# Designing a minibinder against a VapC family toxin

The target is a VapC family toxin from a type II toxin-antitoxin system of Actinomycetes. Its binding site is a largely helical, largely nonpolar surface bordered by loops. The starting binder has 85 residues, arranged as a long opening loop and three helices.

Target sequence: MEIGKLCGHDIVLDTNVLSHAENSTFEHHDSAKCILEWMRGSSTLWVVDNTGKSKPDPKTSLLFAEYRATLQPMGAPLQLFTMCLLTGRVVFAERPNQANRSRIRKLIPRNNKDQAVLGAALDAEDQVLVSNDLDDFSPNVRDTIRKVLGVNVVHTQECSTE

Starting binder: SRRERRRERFLEPQPGAVEVALDFVPDNPELQKVIKKIIKVVEDILDSDDDEERSRLMREYLRLVRQYERLFDKAFKAAKKEEEQ

The predicted pose of the binder on its target:
């Protein structure tokens, strides 16, 4: 499926996609790197969660914190993310309402970061999450997420950048 | 709408996002210095009441963002060369 047709306006990128993109020892490095390069050449907005404030507060974003803790400081993913922060291309998603938070907890019961990432995708205009996590985002869970929330959780190997 | 706000924001600095960009800057004094200058310029843009001054500050903001990009690319290439030796 063409990534540009799925997310013409915005996208949520799970940390593992960026980790895979900057480290050639990962099985999904090539497909993840293709997504990163597509981001570099597009105007698509980069959505992250924002868990608690009437005003954006990145220090409460679980995805933001994981990017900082996990990704290489001199790596291409953080370079691109920093440029997106500086140029207004990053969007801090609104927290889901109580009903949707309850649905999210049922789908992803044990991982607060994955709950926050899914919530950000739900708030995004195109409702696309790219993630290579097959434990919390197993194929059956991804199918249920699409049916219940309308969010498409896609693996980098499922995406085409052309 | 959210779509409308997203379409209109490419040329407008977002102070919250600019301030936290420092959390992702490598431990590199040149890069950190440029980000701190960008933070200051964004603060000055928000405090400006004069359209001519705001326009000048926006041009300085864009110049500094481009400077950061160039300095990062230079630092990245230097780091890769050292790994190859």
């Amino acid at each position: 499926m063409e990534i540009g047709k799925l997310c013409g306006h915005d996208i949520v990128l799970d940390t593992n996609v960026l980790s895979h993109a900057e480290n050639s020892t990962f099985e999904h490095h090539d497909s993840a790197k293709c997504i990163l390069e597509w981001m570099r050449g597009s105007s698509t907005l980069w959505v992250v969660d924002n868990t608690g404030k009437s005003k954006p507060d990145p220090k409460t974003s679980l995805l933001f914190a994981e990017y900082r803790a996990t990704l290489q400081p001199m790596g291409a993913p953080l370079q691109l993310f920093t440029m997106c922060l500086l140029t207004g291309r990053v969007v801090f998603a609104e927290r889901p309402n109580q009903a949707n938070r309850s649905r999210i907890r049922k789908l992803i019961p044990r991982n607060n970061k994955d709950q926050a990432v899914l919530g950000a995708a739900l708030d995004a205009e195109d409702q696309v999450l790219v993630s290579n996590d097959l434990d919390d985002f197993s194929p059956n869970v991804r199918d249920t997420i699409r049916k219940v929330l309308g969010v498409n959780v896609v693996h980098t190997q499922e995406c085409s950048t052309e | 709408s959210r779509r409308e706000r997203r379409r209109e924001r490419f040329l407008e600095p977002q102070p919250g996002a600019v301030e936290v960009a420092l959390d992702f800057v490598p431990d590199n004094p040149e890069l950190q210095k440029v980000i701190k200058k960008i933070i200051k310029v964004v603060e000055d843009i928000l405090d400006s009441d004069d359209d001519e001054e705001r326009s000048r500050l926006m041009r300085e903001y864009l110049r500094l963002v481009r400077q950061y990009e160039r300095l990062f690319d230079k630092a990245f290439k230097a780091a890769k060369k050292e790994e190859e030796q």

Every structure and every effect on binding here is computed, not measured. Each step mutates the working design, meaning the best one so far, and is compared with it.

## Step 1: R to L at position 6, F to S at position 10, A to R at position 17

Is the binder improved by these mutations?

Prediction: It appears not; binding worsens sharply.

In the binder's opening loop, R6 forms a salt bridge with target D10, while F10 rests on target S43 and L45. In the first helix, A17 meets target L85. The variant has no reliable pose, so the loss cannot be traced to any one mutation.

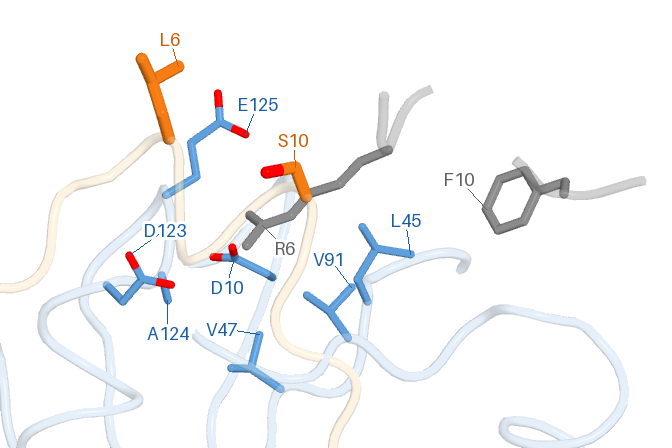
R to L at position 6 and F to S at position 10, overlaid on the earlier pose near target D10, L45 and V91, with old side chains gray, new ones orange and target residues blue. Only one of the repeated predictions is pictured each time, with dashes for its possible hydrogen bonds; a bond that most other predictions lack is treated as absent in the text.

## Step 2: F to H at position 24, Y to R at position 68

Can this variant out-bind the working design?

Prediction: No, it falls far short.

Binder F24, in the first helix, nestles among target F64, Y67, R68, L78, F81 and L85. Binder Y68, in the third, covers target T82, M83 and L86. No dependable pose emerges, plausibly because polar and charged replacements suit these greasy surfaces poorly.

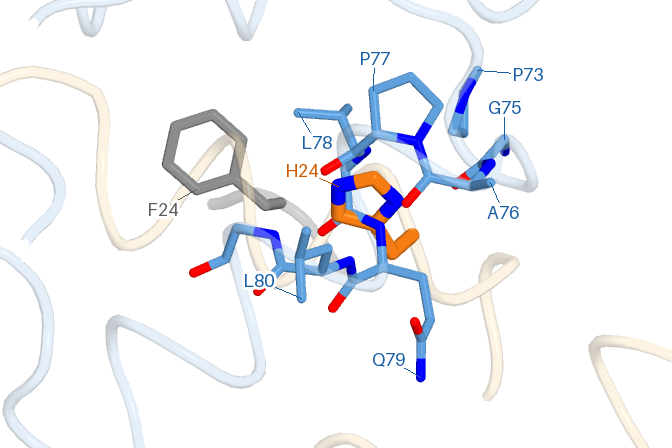
F to H at position 24, overlaid on the earlier pose near target L78, Q79 and F81.

## Step 3: G to Q at position 16, V to L at position 20

Judge this variant: does binding drop?

Prediction: No, it climbs.

Both positions lie in the first helix. Binder G16 has no stable contact, whereas Q16 reaches target P56. The longer L20 keeps valine's contacts with target P58 and F64 and adds L85 and F92. Fuller nonpolar packing is a likely reason, though either mutation could contribute. Both enter the working design.

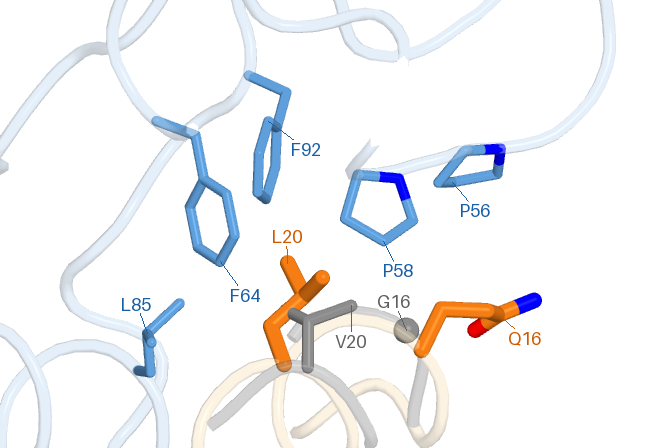
V to L at position 20 and G to Q at position 16, with target P56, P58, F64, L85 and F92.

## Step 4: I to M at position 38, E to N at position 69, E to I at position 83

Is this variant an improvement on the working design?

Prediction: No, a step backward.

In the second helix, binder M38 leans on target L86, which isoleucine only grazes. In the third, N69 meets target M83 as glutamate does, and position 83 stays off the target. These contacts do not explain the decline.

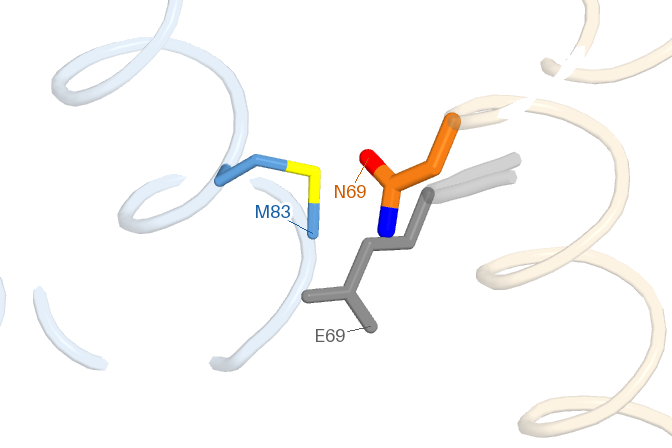
E to N at position 69, with target M83.

## Step 5: E to F at position 69

Any binding penalty from phenylalanine here?

Prediction: Yes, a heavy one.

Binder E69 lies against target M83. The ring spreads onto target Q79 and L86 too, but the pose moves and binder Y68 loses L86. Added bulk may displace neighboring packing. Since the smaller asparagine also appears in a losing variant, size may not be the whole explanation.

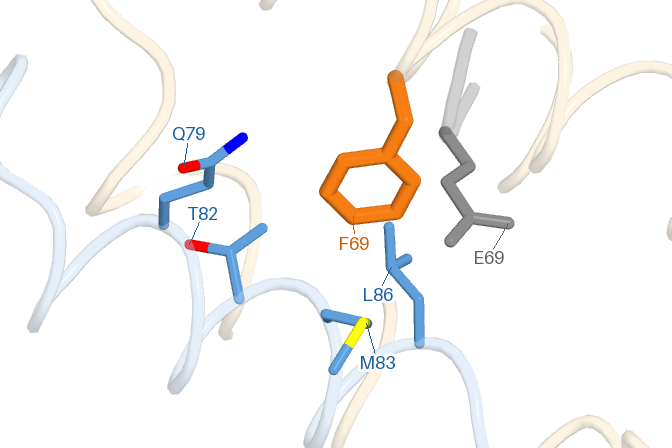
E to F at position 69, with target Q79, T82, M83 and L86.

## Step 6: D to K at position 23, E to T at position 69

Is it true that this pair leaves binding unaffected?

Prediction: No, binding drops steeply.

Binder D23, in the first helix, forms a salt bridge with target R68; lysine puts a positive charge beside that arginine instead. T69 gives up target M83 and only skims Q79, while binder Y68 loses target T82 and L86. Both repulsion and poorer packing could be responsible.

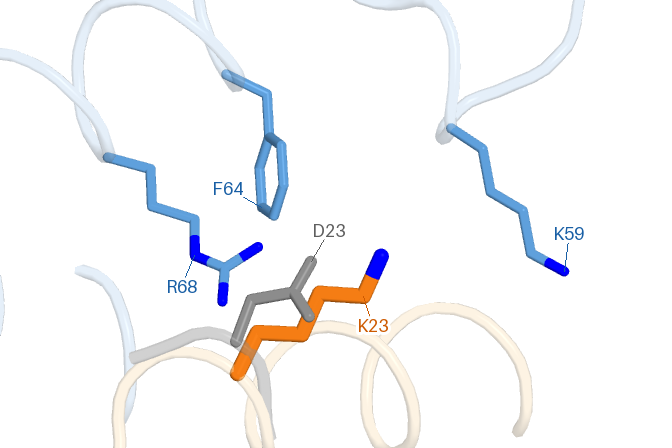
D to K at position 23, with target K59, F64 and R68.

## Step 7: F to W at position 24

Is the binder improved by the larger ring?

Prediction: It appears not; binding worsens.

Like phenylalanine, binder W24 contacts target F64, R68, L78 and F81, but it trades L85 for T82 and the binder repositions. The pocket seems to accommodate tryptophan only at some cost to the overall fit.

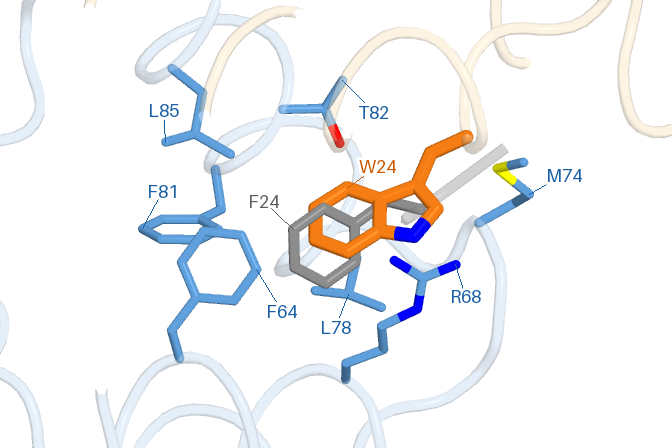
F to W at position 24, with target F64, R68, L78, F81, T82 and L85.

## Step 8: R to L at position 9, L to W at position 20, I to W at position 38

Can this variant out-bind the working design?

Prediction: No, it trails by a wide margin.

Binder loop position 9 is marginal with either residue. W20 keeps target P58, F64 and F92 but loses L85, and W38 presses on target L86. Binder F10 gains a backbone hydrogen bond to target G88, without rescuing the variant. The tryptophans may be too bulky, though neither is tested alone.

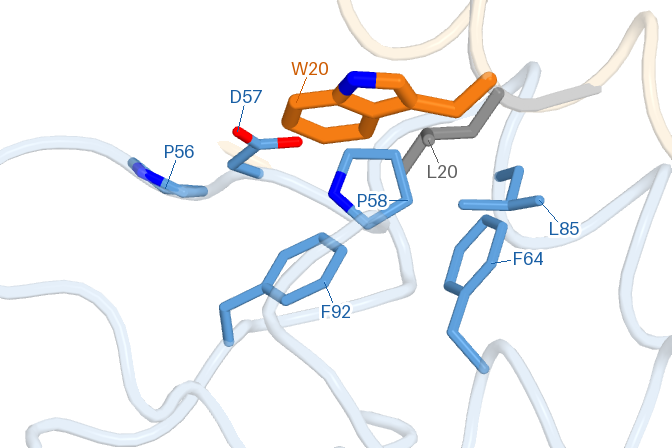
L to W at position 20, with target P58, F64, L85 and F92.

## Step 9: R to L at position 6, D to H at position 23, Y to R at position 68

Judge this combination: does binding drop?

Prediction: Yes, drastically.

In the working design, binder R6 touches target H9, D23 pairs with target R68, and Y68 covers target T82, M83 and L86. The variant has no trustworthy pose. Losing the acid or placing a charge on that mostly nonpolar patch could each do harm.

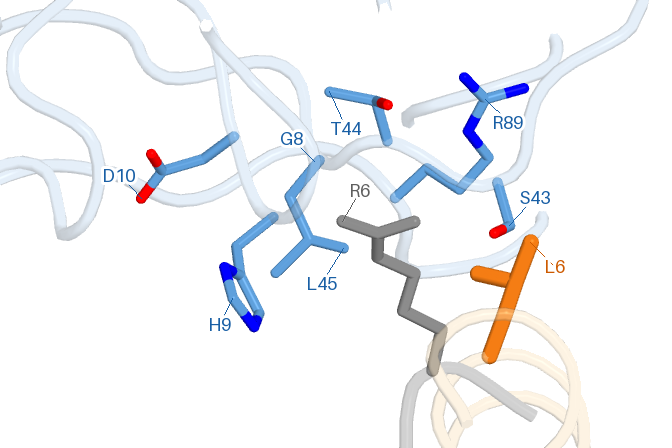
R to L at position 6, with target H9, D10, L45 and R89.

## Step 10: R to E at position 6

Does this charge reversal improve on the working design?

Prediction: No, the two are roughly equal.

Binder position 6 exchanges contact with target H9 for V91. Its charge appears to matter little, which hints that the other mutations account for the losses in steps 1 and 9. The working design keeps R6.

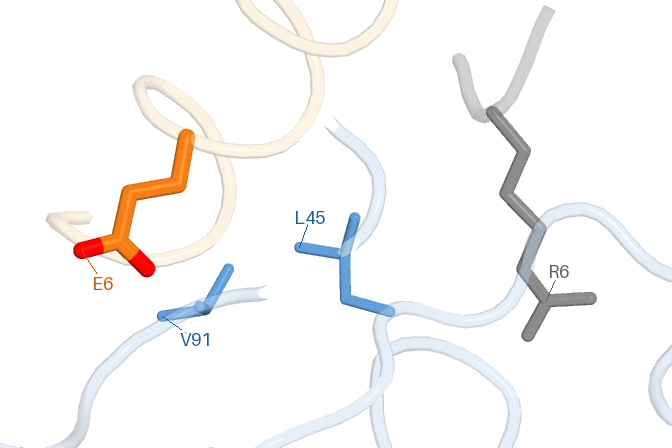
R to E at position 6, with the old binder overlaid on the new pose near target L45 and V91.

## Step 11: F to A at position 76

Any binding penalty from removing this ring?

Prediction: None; it brings a large bonus.

Binder position 76, in the third helix, contacts target M74 with either residue. With alanine, binder F24 gains packing against target T82 and Y68 hydrogen-bonds to it, although A21 loses target L86. The smaller side chain probably lets the helices settle more snugly. A76 joins the working design.

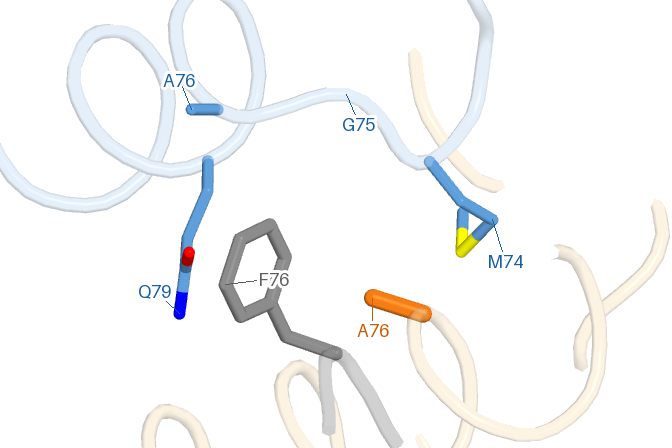
F to A at position 76, with target M74, G75 and Q79.

## Step 12: A to N at position 17, Y to A at position 61, F to W at position 72

Is it true that these mutations leave binding unaffected?

Prediction: No, binding rises.

In the third helix, binder W72 keeps phenylalanine's contacts with target M74 and Q79, adds L78, and hydrogen-bonds to the backbone at M74 and G75. Tryptophan's ring NH offers a donor that phenylalanine lacks. A61 gives up a hydrogen bond to the backbone of target L86, and N17 only brushes target L85 and F92.

The pose adjusts, bringing binder P13, A21 and L31 onto target G88, L86 and M74, respectively. W72 is a plausible source of the gain but is not isolated. All three mutations carry forward.

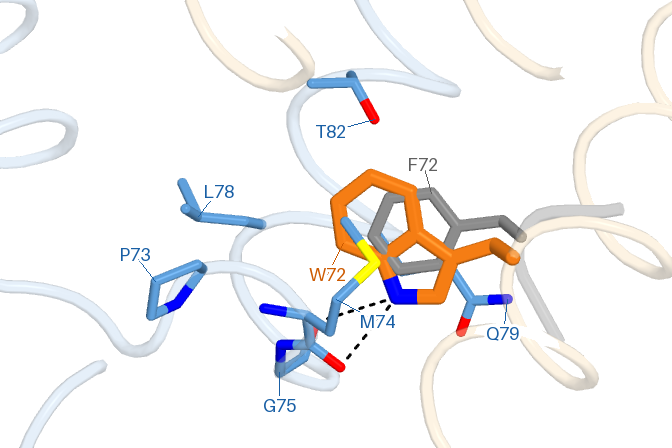
F to W at position 72, with target M74, G75, L78 and Q79.

## Step 13: A to Y at position 21, Y to K at position 68

Is the binder improved by this pair?

Prediction: It appears not; binding is much weaker.

Binder A21, in the first helix, sits against target T82 and L86, which Y68 also covers. The variant finds no convincing pose. Tyrosine may not fit in alanine's space, and lysine repeats the positive charge at position 68 seen in steps 2 and 9.

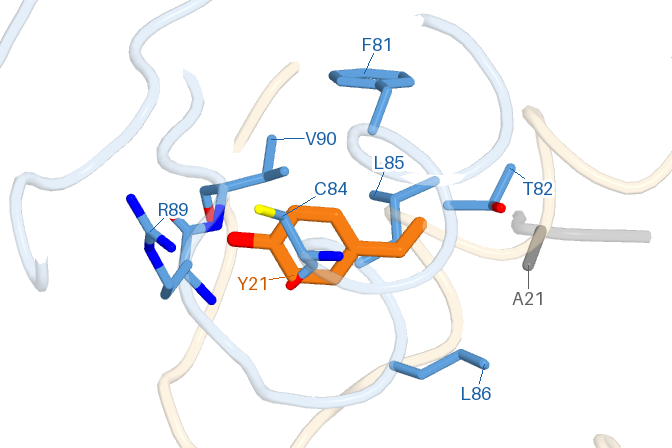
A to Y at position 21, overlaid on the earlier pose near target T82, L85 and L86.

## Step 14: Y to F at position 68, E to S at position 69, W to N at position 72

Can this variant out-bind the working design?

Prediction: No, it falls short.

Binder F68 preserves tyrosine's packing but lacks the hydroxyl that bonds to target T82. S69 retains target M83 but loses a backbone hydrogen bond to Q79. N72 hardly reaches target Q79 and forfeits tryptophan's other contacts, making it a leading suspect.

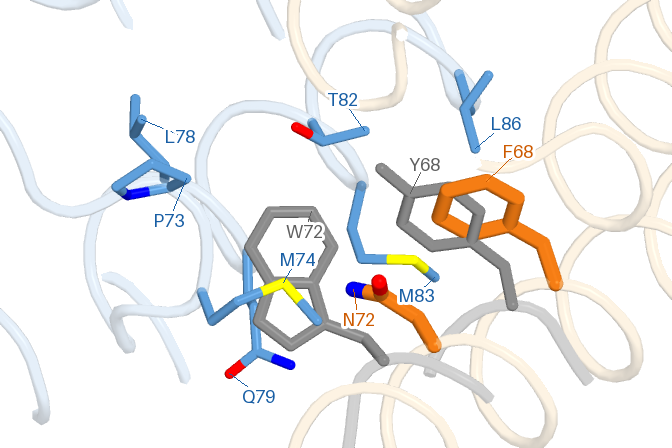
Y to F at position 68 and W to N at position 72, with target M74, L78, Q79, T82, M83 and L86.

## Step 15: D to E at position 23, F to L at position 24, Y to V at position 68

Judge this variant: does binding drop?

Prediction: No, it holds about steady.

Binder E23 maintains the salt bridge to target R68. L24 occupies most of phenylalanine's pocket, missing target Y67 and L85. V68 keeps only target L86, while binder V65 and W72 pick up target M83 and T82, perhaps compensating. Neither position 24 nor 68 seems to require a ring in this combination. The working design is unchanged.

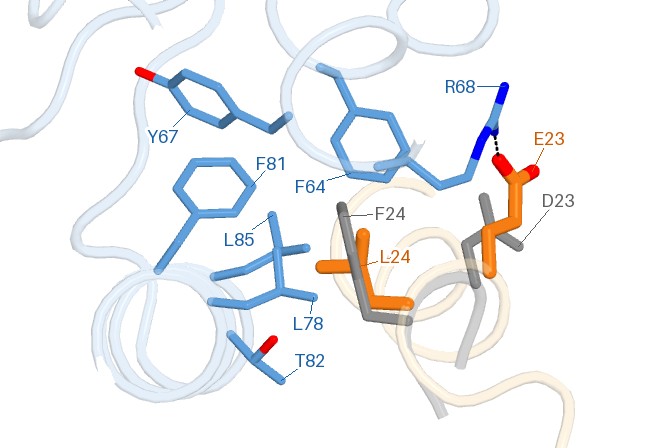
F to L at position 24 and D to E at position 23, with target F64, R68, L78, F81 and T82.

## Step 16: L to A at position 11, A to L at position 75

Is this variant an improvement on the working design?

Prediction: No, a long step backward.

Binder L11, in the opening loop, makes a backbone hydrogen bond with target T87 and lies against G88 and R89. Alanine leaves only glancing contact, binder P13 loses target T87 and G88, and the pose changes. Position 75, in the third helix, skims target M74 either way. Leucine at 11 may help hold the loop in place.

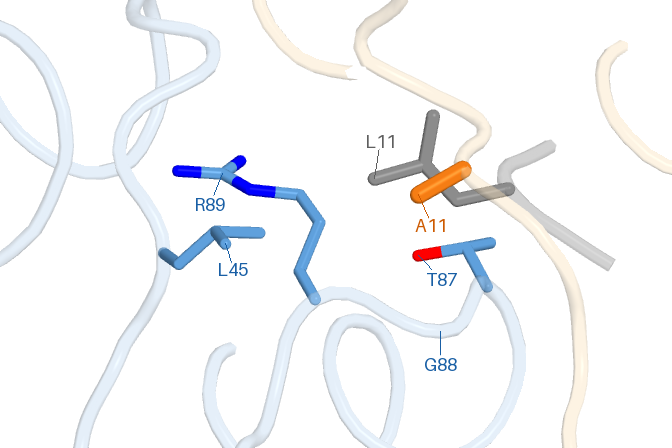
L to A at position 11, with target T87, G88 and R89.

## Step 17: L to Q at position 31

Any binding penalty from glutamine here?

Prediction: Yes, a penalty.

Binder L31, in the second helix, rests on target M74, whereas glutamine makes no lasting contact. Binder V18, A21 and F24 also lose target L86, T82 and Y67, respectively, despite some new contacts from the third helix. Leucine's nonpolar surface likely suits methionine better than an amide does.

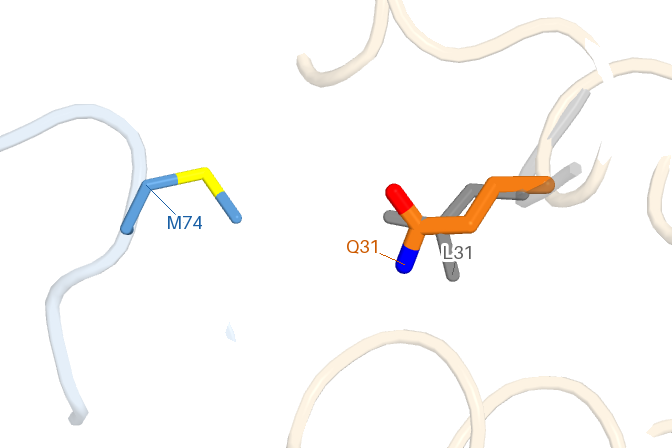
L to Q at position 31, with target M74.

## Step 18: R to L at position 9, V to L at position 25, A to K at position 76

Is it true that these mutations leave binding unaffected?

Prediction: No, binding falls sharply.

Binder positions 9 and 76 touch the target only lightly before and after, and loop position 25 loses its faint contact with target M74. However, the binder shifts and L11 loses its hold on target T87, G88 and R89. A long side chain at 76 may undo the benefit of alanine, though the cause is not isolated.

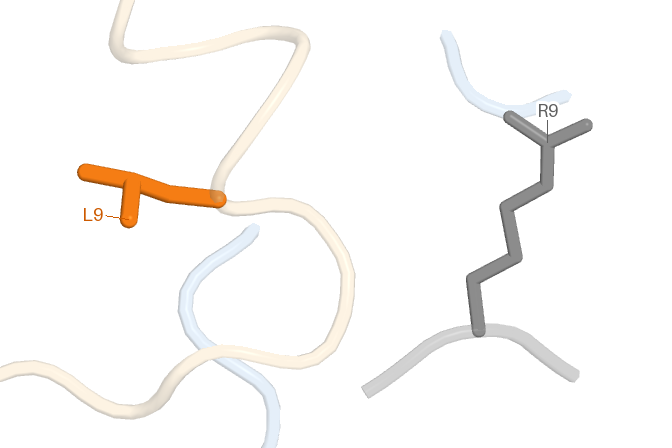
R to L at position 9, with the old binder overlaid on the new pose and no target residue close enough to draw.

## The resulting design

The best design comes from step 12 and carries Q16, N17, L20, A61, W72 and A76. Its interface is modelled with confidence, and its predicted binding is far better than that of the starting binder.

Final binder: SRRERRRERFLEPQPQNVELALDFVPDNPELQKVIKKIIKVVEDILDSDDDEERSRLMREALRLVRQYERLWDKAAKAAKKEEEQ

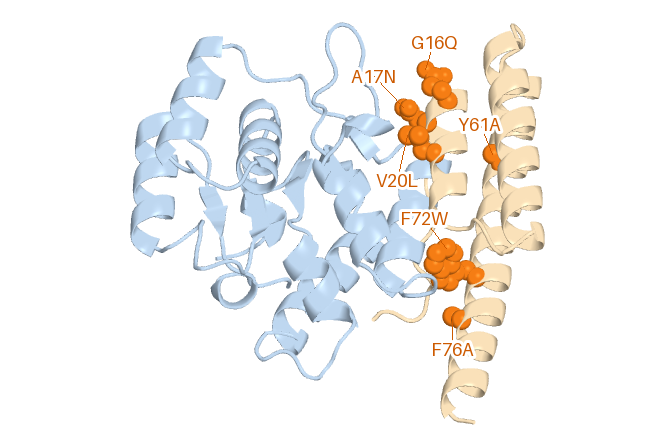
The final complex, with the target pale blue, the binder pale orange and side chains that differ from the start as orange spheres.

## What this target wants from a binder

The predictions favor well-fitted nonpolar side chains on the binder's first helix: leucine at 20 against target P58, F64, L85 and F92, and phenylalanine at 24 in the pocket lined by target F64, L78 and F81. Leucine at 24 is tolerated in one combination. Between them, the better designs keep alanine at 21 and an acid at 23 facing target R68.

On the third helix, they favor an uncharged, hydrophobic residue at 68 over target L86, glutamate at 69, and tryptophan at 72 beside the target's M74 loop. A small residue at 76 has the clearest support, since alanine alone gives a large predicted gain. Elsewhere, they favor leucine at 31 against target M74 and leucine at 11 along target T87 to R89.

The predictions argue against tryptophan at 24, phenylalanine at 69 and glutamine at 31, each tested alone. Combined mutations also caution against positive charge at 23 or 68 and bulky rings at 20, 21 or 38. Added contacts appear to help only when the rest of the interface stays well seated.